Antibody substitutions against a putative carboxymethylenebutenolidase

The binder, an antibody Fv, covers a surface of helices and loops on a putative carboxymethylenebutenolidase from Synechocystis sp., where charged, polar and hydrophobic side chains lie together. All structures and binding outcomes here are computer predictions, not measurements.

Target sequence: MTVDIKTTLVTIPNQNLQIAGYLAEPVAVGQYPVVIVIQEIFGVNSHIRDVTERVAKEGYVAIAPAIYQRQAPGFEEGYTPEGIEAGRKLKDQTSSAEILSDLEATIAYAQTLPNVKPEEVGLIGFCFGGWIVYLGASLPTVKATASFYGAGIPHWAPGTAEPPITYTDKIQGTLYAFFGLEDTSIPMADTEQIEQALTKYQVNHKIFRYPGADHGFFCDQRASYNAEAAADAWQKVKQLFQTELK

Starting design: VH: QVQLVQSGAEVKKPGSSVKVSCKASGGTFSSYAISWVRQAPGQGLEWMGGIIPIFGTANYAQKFQGRVTITADKSTSTAYMELSSLRSEDTAVYYCARDKYDMWSGYRGMDVWGQGTTVTVSS VL: QSVLTQPPSASGTPGQRVTISCSGSSSNIGSDTVNWYQQLPGTAPKLLIYSNNQRPSGVPDRFSGSKSGTSASLAISGLQSEDEADYYCAAWDDSLSGPVFGGGIKLTVL

Predicted starting complex, target first:
């Protein structure tokens, strides 16, 4: 059952930075957990706004911060070769420390909202956002994390930072990871390494692997969309948030 | 297991056109670009242009702009390259290749190549 | 005239290590990854290295790639007679919105 929502463009302060954000929230009076929705390499585009609204319709305050606020304010691209090239370069210019700081700032901003339950924080993210939310799951306030096709989690970080897998011992919440078996950006060995790390540090987790699904299988605006995998994964996301965010 | 099979060799006169086909089998045709690369006798590789089949959008190297048309038919998993106003300098082997572009790691290159199509332009 | 510059030839003896160079610019090698292709006589090119230093399945580990700034290198250790081929570097070029190749280098194994 879905609820009526309203959407707002907001500004999330982080020290001297003003981070653009897309906020979707139930219109009914209440106290709702917050879910932070993290972009792919393309900025907060129409797909990410759609996901933010879908999360809000399930009874959450959903907010999508602009991860590229320092590199390219207002950056938004579609699914073209030019968009991929521009977005990938911006990804490589980011900083893990700044991403974590911006996530903390987004959580703090959400907690000033009158309709947000304190300390009930979920994350969901796609591709680069899948990488980011795995890293962000290390923040102690995060209760639930849905990481979609997060490439490079075991072995990539911008600059000289450690990859997100090295933060696995700090994850206190539940983490669901979603991978397509046809995704050449994420070899099977990477998904196994992630599962081994989560098991080693006793993180409550599930790994979902989808036959026939490629990178970006959740996005119905891309050629890689896989309706069966997307529907199943969404079911698992709803279950995760219902179980872990009260 | 993507395979690319090209149409056969052609002998053409100057001023005419040639259209080479490239049929893909196996794998996901719509997710990758198909690029065309030529190689004149004793010469290096030269990118002519490419297309992402599901979008139908082609991009061309400046040298060939106006003479080359690259298209795709998603229903038959076949890409085409047509080169017009042929000259003797267009004598070359013409390859199609799956041009792999990964959102995460960027350009990954041409990982599957067709067998090549020899086009001879003789007066 | 190729966008990426390679020497026209190189040579080595079996067992030797050889290094093949490639120079570009900030719009290609400096901002994107480098690929290497091997072309044996009379055959289509074969992808040898992608993403600067990654080997496709079936490529021996004696082939390695690297890049620094706007330059890239392919190293072949334990050189074998079967390595005699033409080698091309390639990269995506932002200003051209497409791949560019080096002129190729003929490797002779003596």

Numbering is sequential along each chain. Binder residues are marked VH or VL, and all others belong to the target. Each variant is built on, and compared with, the best design so far, called the template.

Classify the effect of VH Ile54 to Met with VH Met103 to Phe on binding as increased, decreased, or unchanged.

Prediction: About unchanged, so the template stays. VH Met54 keeps the isoleucine's contact with Ala223 and adds Arg222 and Tyr225. VH Phe103, like the methionine, lies against Ile41, Phe42, His215 and Arg222, but trades Cys127 for Ile84. The wider contact brings no clear gain.

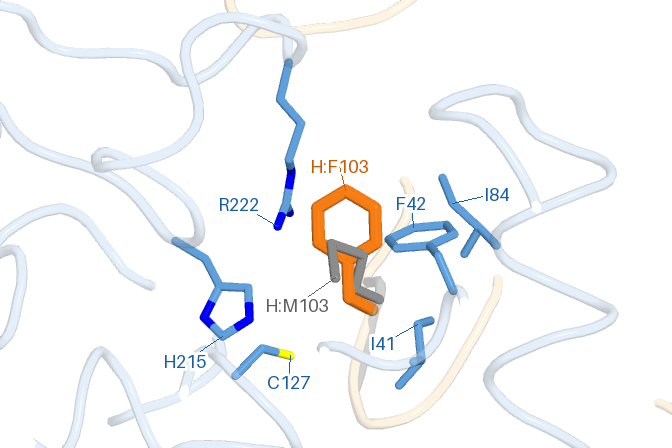
VH Met103 to Phe, with the old side chain gray, the new one orange, and target residues including Ile41, Phe42 and His215 blue. Dashes in these pictures mark polar contacts in a single prediction; a bond that most other predictions lack is treated as absent in the text.

Does VH Ser31 to Tyr with VH Met103 to Phe improve complementarity at the interface?

Prediction: No, modelled binding is about the same, and neither is kept. VH Ser31 only grazes Asp214 in the template. The variant cannot be placed reliably on the target, so the contacts of both new rings are unknown.

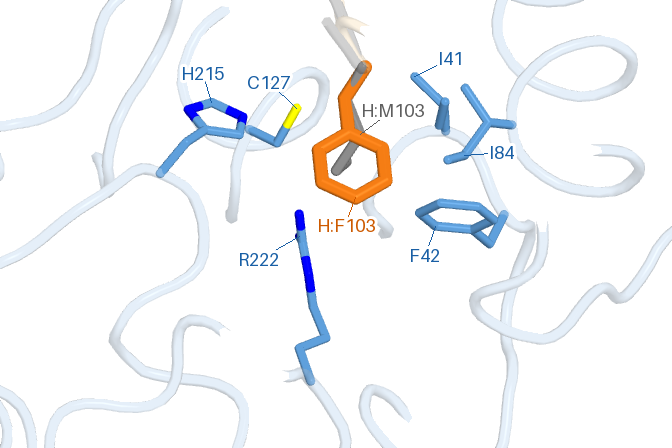
VH Met103 to Phe, with target Ile41, Phe42, Cys127 and His215.

What verdict would you give VH Phe55 to Trp with VH Met103 to Phe?

Prediction: Unfavourable; computed binding goes down, and the template stands. VH Phe55 originally just brushes Tyr79, and the variant's position is uncertain. The bulkier tryptophan may be hard to accommodate, but it is not tested alone.

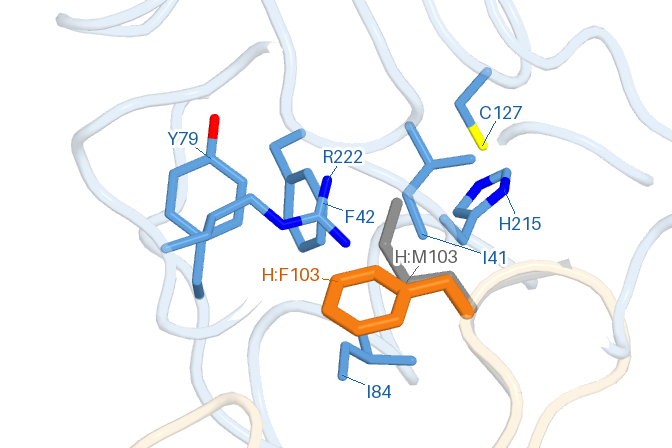
VH Met103 to Phe, with target Phe42, Tyr79, Ile84 and His215.

Does VH Met103 to Ile strengthen or weaken the complex?

Prediction: It strengthens the modelled complex and enters the template. Isoleucine retains Ile41, Phe42, Cys127 and His215 while giving up Arg222. A branched side chain, less flexible than methionine, may settle into this largely hydrophobic pocket at a smaller cost in lost motion.

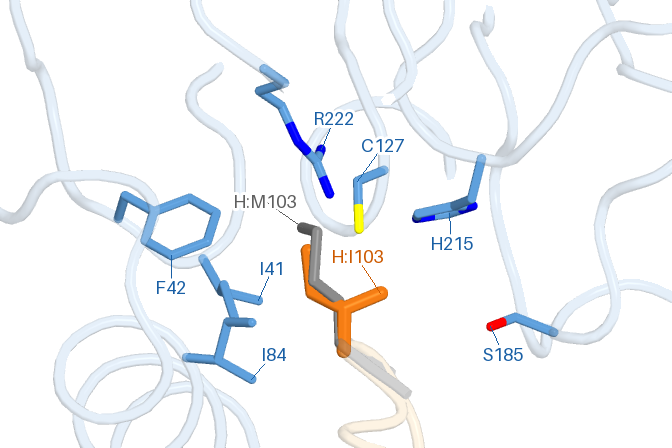
VH Met103 to Ile, with target Ile41, Phe42, Cys127, His215 and Arg222.

Is binding increased, decreased, or unchanged by VH Ile103 to Phe with VL Ser51 to Asp?

Prediction: Decreased, so neither is kept. The isoleucine sits in the pocket around Ile41 and His215, while VL Ser51 has no lasting contact. Without a dependable structure for the variant, the loss is unexplained.

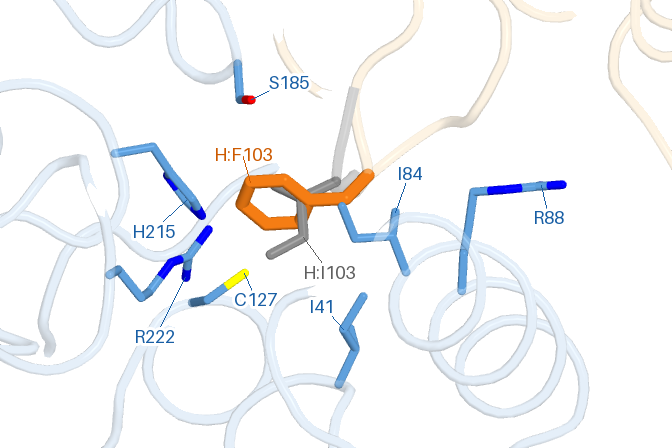
VH Ile103 to Phe, with target Ile41, Ile84, Cys127 and His215.

Do VH Ala33 to Tyr, VH Arg108 to Ser and VL Ser51 to Asp together improve complementarity?

Prediction: Yes, computed binding improves, and all three carry forward. VH Tyr33 reaches Pro81, where alanine had no steady partner, and aromatic rings often stack well on proline. The other two positions make no stable contact in either template or variant.

Elsewhere, VH Ser31 gains a hydrogen bond to Thr184, and VH Ile54 meets Asp214 and forms a backbone hydrogen bond with Ser224. VL Asp32 loses its salt bridge to Arg88. The binder appears to shift, and no single substitution can take the credit.

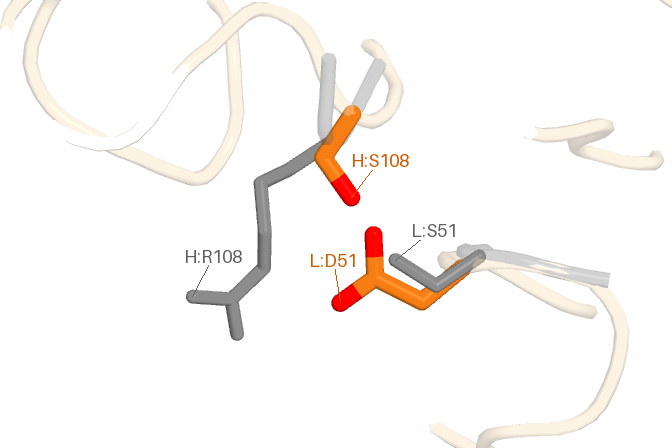
VH Arg108 to Ser and VL Ser51 to Asp, with the old binder laid onto the new pose.

What verdict would you give VH Ser35 to Asn, VH Ile103 to Met and VL Pro99 to Val?

Prediction: Unfavourable; expected binding falls, and the set is dropped. VH Ile103 now rests only on Ile84, as does its replacement, and the other two positions do not engage the target. VH Asn59 gains a hydrogen bond to Glu82, but VH Ile52 loses Pro81 and VH Ile54 loses its packing against Asp214 and Ser224, which may contribute.

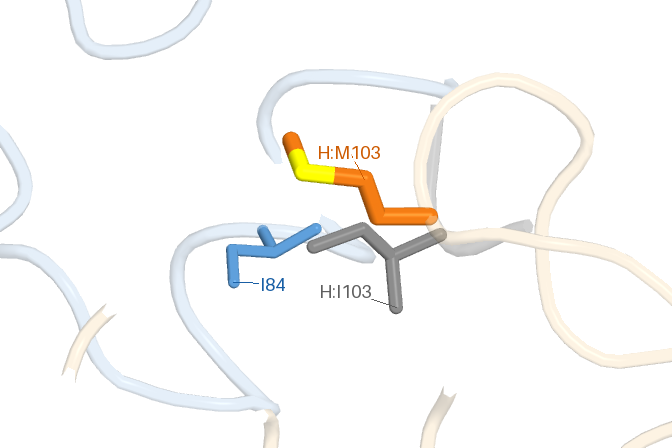
VH Ile103 to Met, with target Ile84.

Do VH Ser35 to Asn, VH Ile103 to Phe and VL Pro99 to Leu strengthen or weaken the complex?

Prediction: They weaken the modelled complex and are discarded. VH Phe103 exchanges Ile84 for Ile41, Phe42, Cys127 and His215, while the other two positions remain without steady partners. VL Asp32 regains Arg88, but VH Ser31 loses its bond to Thr184 and VH Phe55 leaves Phe42. Filling the pocket apparently does not guarantee a better interface overall.

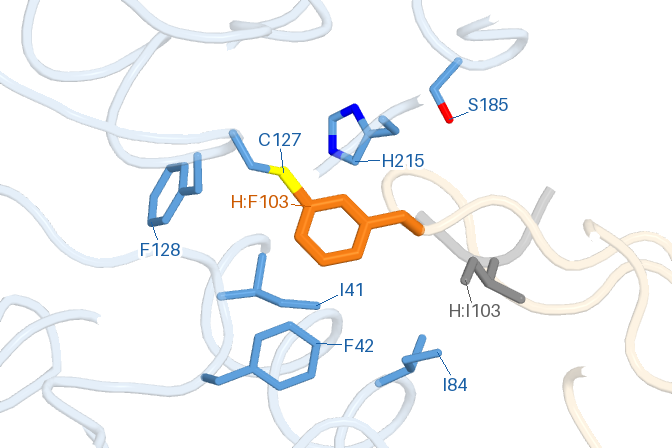
VH Ile103 to Phe, with target Ile41, Phe42, Ile84, Cys127 and His215.

Classify the effect of VL Pro99 to Val on binding as increased, decreased, or unchanged.

Prediction: Decreased, so proline stays. Neither residue holds a contact with the target. Proline restricts the backbone, so replacing it might act indirectly through the shape of CDR-L3.

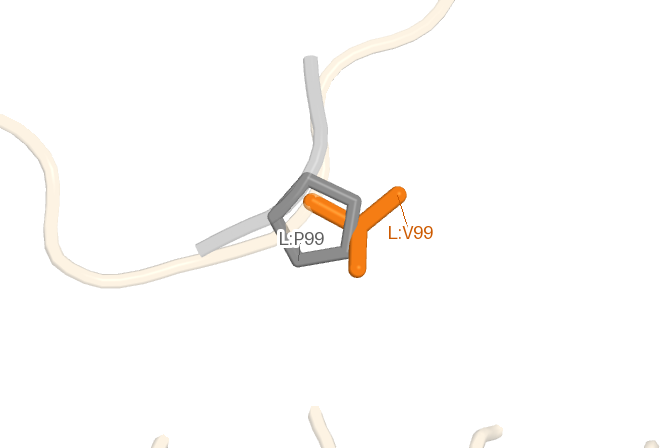
VL Pro99 to Val, with no target residue near enough to draw.

Do VH Tyr101 to His, VH Ile103 to Phe and VL Pro99 to Val improve complementarity?

Prediction: Yes, modelled binding improves, and this becomes the template. VH Phe103 keeps Ile84 and adds Cys127 and His215. The other two positions lack steady contacts before and after, while the backbone of VH Ile54 gains a hydrogen bond to Ser224. The ring plausibly fills the pocket more fully, but earlier variants carrying it bring no gain, and the valine alone fares worse, so the benefit seems to depend on the combination.

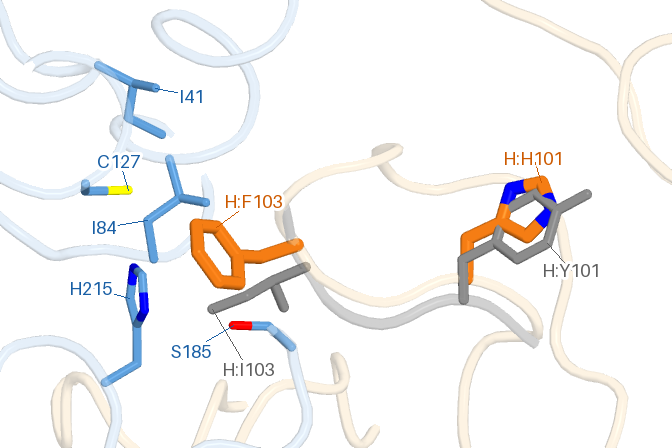
VH Ile103 to Phe and VH Tyr101 to His, with target Ile41, Ile84, Cys127 and His215.

What verdict would you give VH His101 to Leu?

Prediction: Probably unfavourable; computed binding likely goes down, and histidine stays. Neither side chain consistently touches the target from this CDR-H3 position, so contacts offer no explanation.

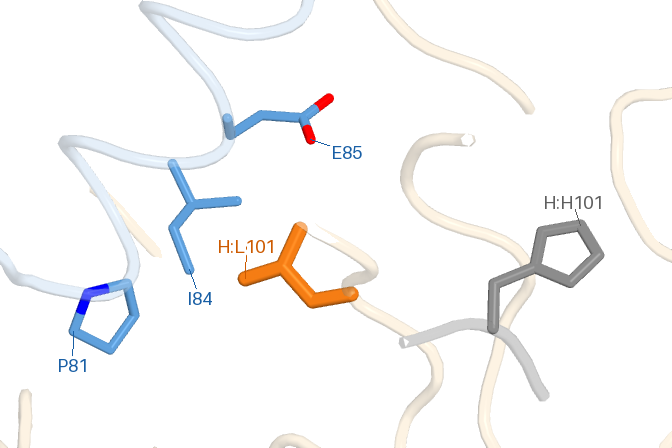
VH His101 to Leu, with the old binder laid onto the new pose beside target Pro81, Ile84 and Glu85.

Do VH Ser35 to Asn, VH His101 to Thr, VL Thr33 to Tyr and VL Val99 to Tyr strengthen or weaken the complex?

Prediction: They strengthen the modelled complex, and all four join the template. None of these positions has a stable target contact before or after. However, VH Ile54 gains a backbone hydrogen bond with Ala223 and packing against Ser224, and VH Asp102 gains a hydrogen bond to Ser185. The substitutions may jointly reposition the loops that do meet the target.

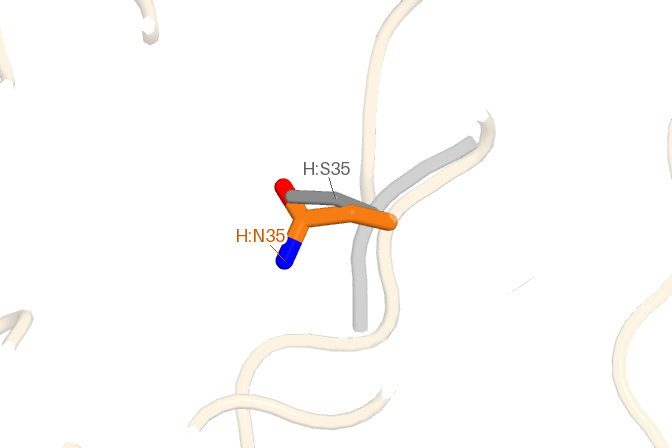
VH Ser35 to Asn, with no target residue near enough to draw.

Is binding increased, decreased, or unchanged by VH Phe55 to Trp, VH Trp104 to Phe and VL Ser97 to His?

Prediction: Greatly decreased, and none is kept. VH Trp55 retains Tyr79, Ile84 and Arg222 and adds Thr80, but loses Phe42 and the backbone bond with Ala223. VH Phe104 retains Lys91, Phe128, Ala151 and Trp156 but swaps Cys127 for Trp131. VL His97 touches Glu82 as serine did. Hydrogen bonds from VH Ser30 to Asp214 and VH Ser31 to Thr184 also disappear. Both aromatic sites may be sensitive to ring size, though their effects cannot be separated.

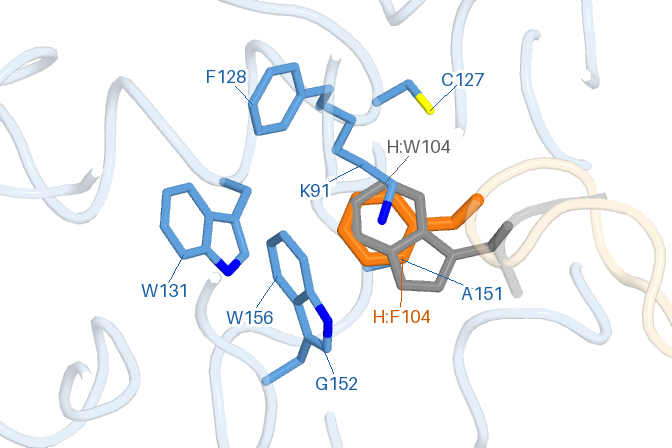
VH Trp104 to Phe, with target Lys91, Cys127, Phe128, Trp131 and Trp156.

Does VH Gly106 to Gln improve complementarity?

Prediction: No, expected binding worsens, and glycine stays. Glycine only skims Glu85 and Arg88, whereas glutamine lies against Lys89 and hydrogen bonds to Asp92. The CDR-H3 backbone also gains bonds to Arg88. Yet VH Asp102 loses Ser185, and VH Ile54 loses Asp214 and His215. Accommodating a side chain here may draw the binder toward the helix at the expense of the target's loops.

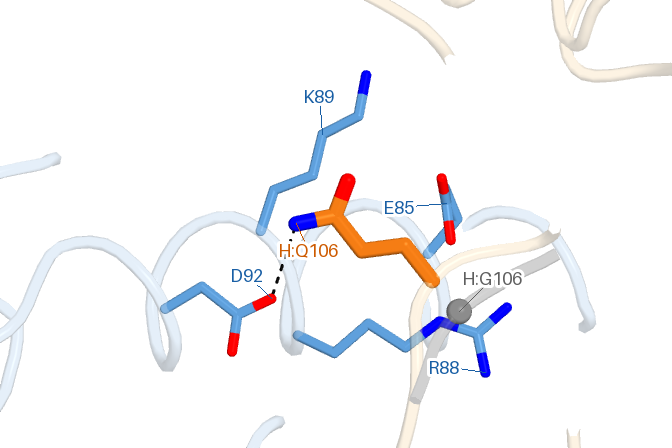
VH Gly106 to Gln, with target Glu85, Arg88, Lys89 and Asp92.

The best design is the last template, which is predicted to bind far better than the start. It carries VH Tyr33, VH Asn35, VH Thr101, VH Phe103 and VH Ser108, with VL Tyr33, VL Asp51 and VL Tyr99.

Final design: VH: QVQLVQSGAEVKKPGSSVKVSCKASGGTFSSYYINWVRQAPGQGLEWMGGIIPIFGTANYAQKFQGRVTITADKSTSTAYMELSSLRSEDTAVYYCARDKTDFWSGYSGMDVWGQGTTVTVSS VL: QSVLTQPPSASGTPGQRVTISCSGSSSNIGSDYVNWYQQLPGTAPKLLIYDNNQRPSGVPDRFSGSKSGTSASLAISGLQSEDEADYYCAAWDDSLSGYVFGGGIKLTVL

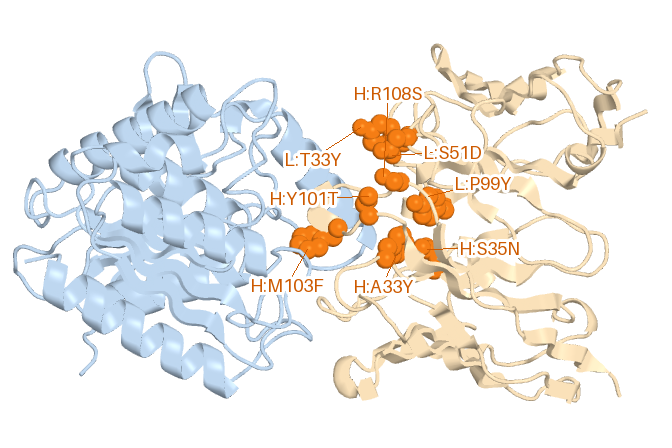
The whole final complex, with the target pale blue, the binder pale orange, and side chains that differ from the start as orange spheres.

The predictions favour a hydrophobic centre on CDR-H3, with VH Trp104 against Lys91, Cys127, Phe128, Ala151 and Trp156, and VH Phe103 against Ile41, Ile84, Cys127 and His215. The preference at VH position 103 depends on context: isoleucine helps on its own, while phenylalanine features in a gain only alongside particular substitutions. VH Ile54 and VH Phe55 add nonpolar packing and backbone bonds around Ala223 and Ser224, and VH Tyr33 lays a ring on Pro81.

Around this centre, the favoured design uses small polar side chains: VH Ser30 for Asp214, VH Ser31 for Thr184, VH Asn59 for Glu82 and VH Asp102 for Ser185. Acidic VL Asp32 and VL Asp94 pair with Lys89. The predictions argue against glutamine at VH position 106, against the combinations that enlarge VH Phe55 or shrink VH Trp104, and probably against leucine at VH position 101. Positions without direct contacts, such as VL position 99, also matter and are best judged in combination.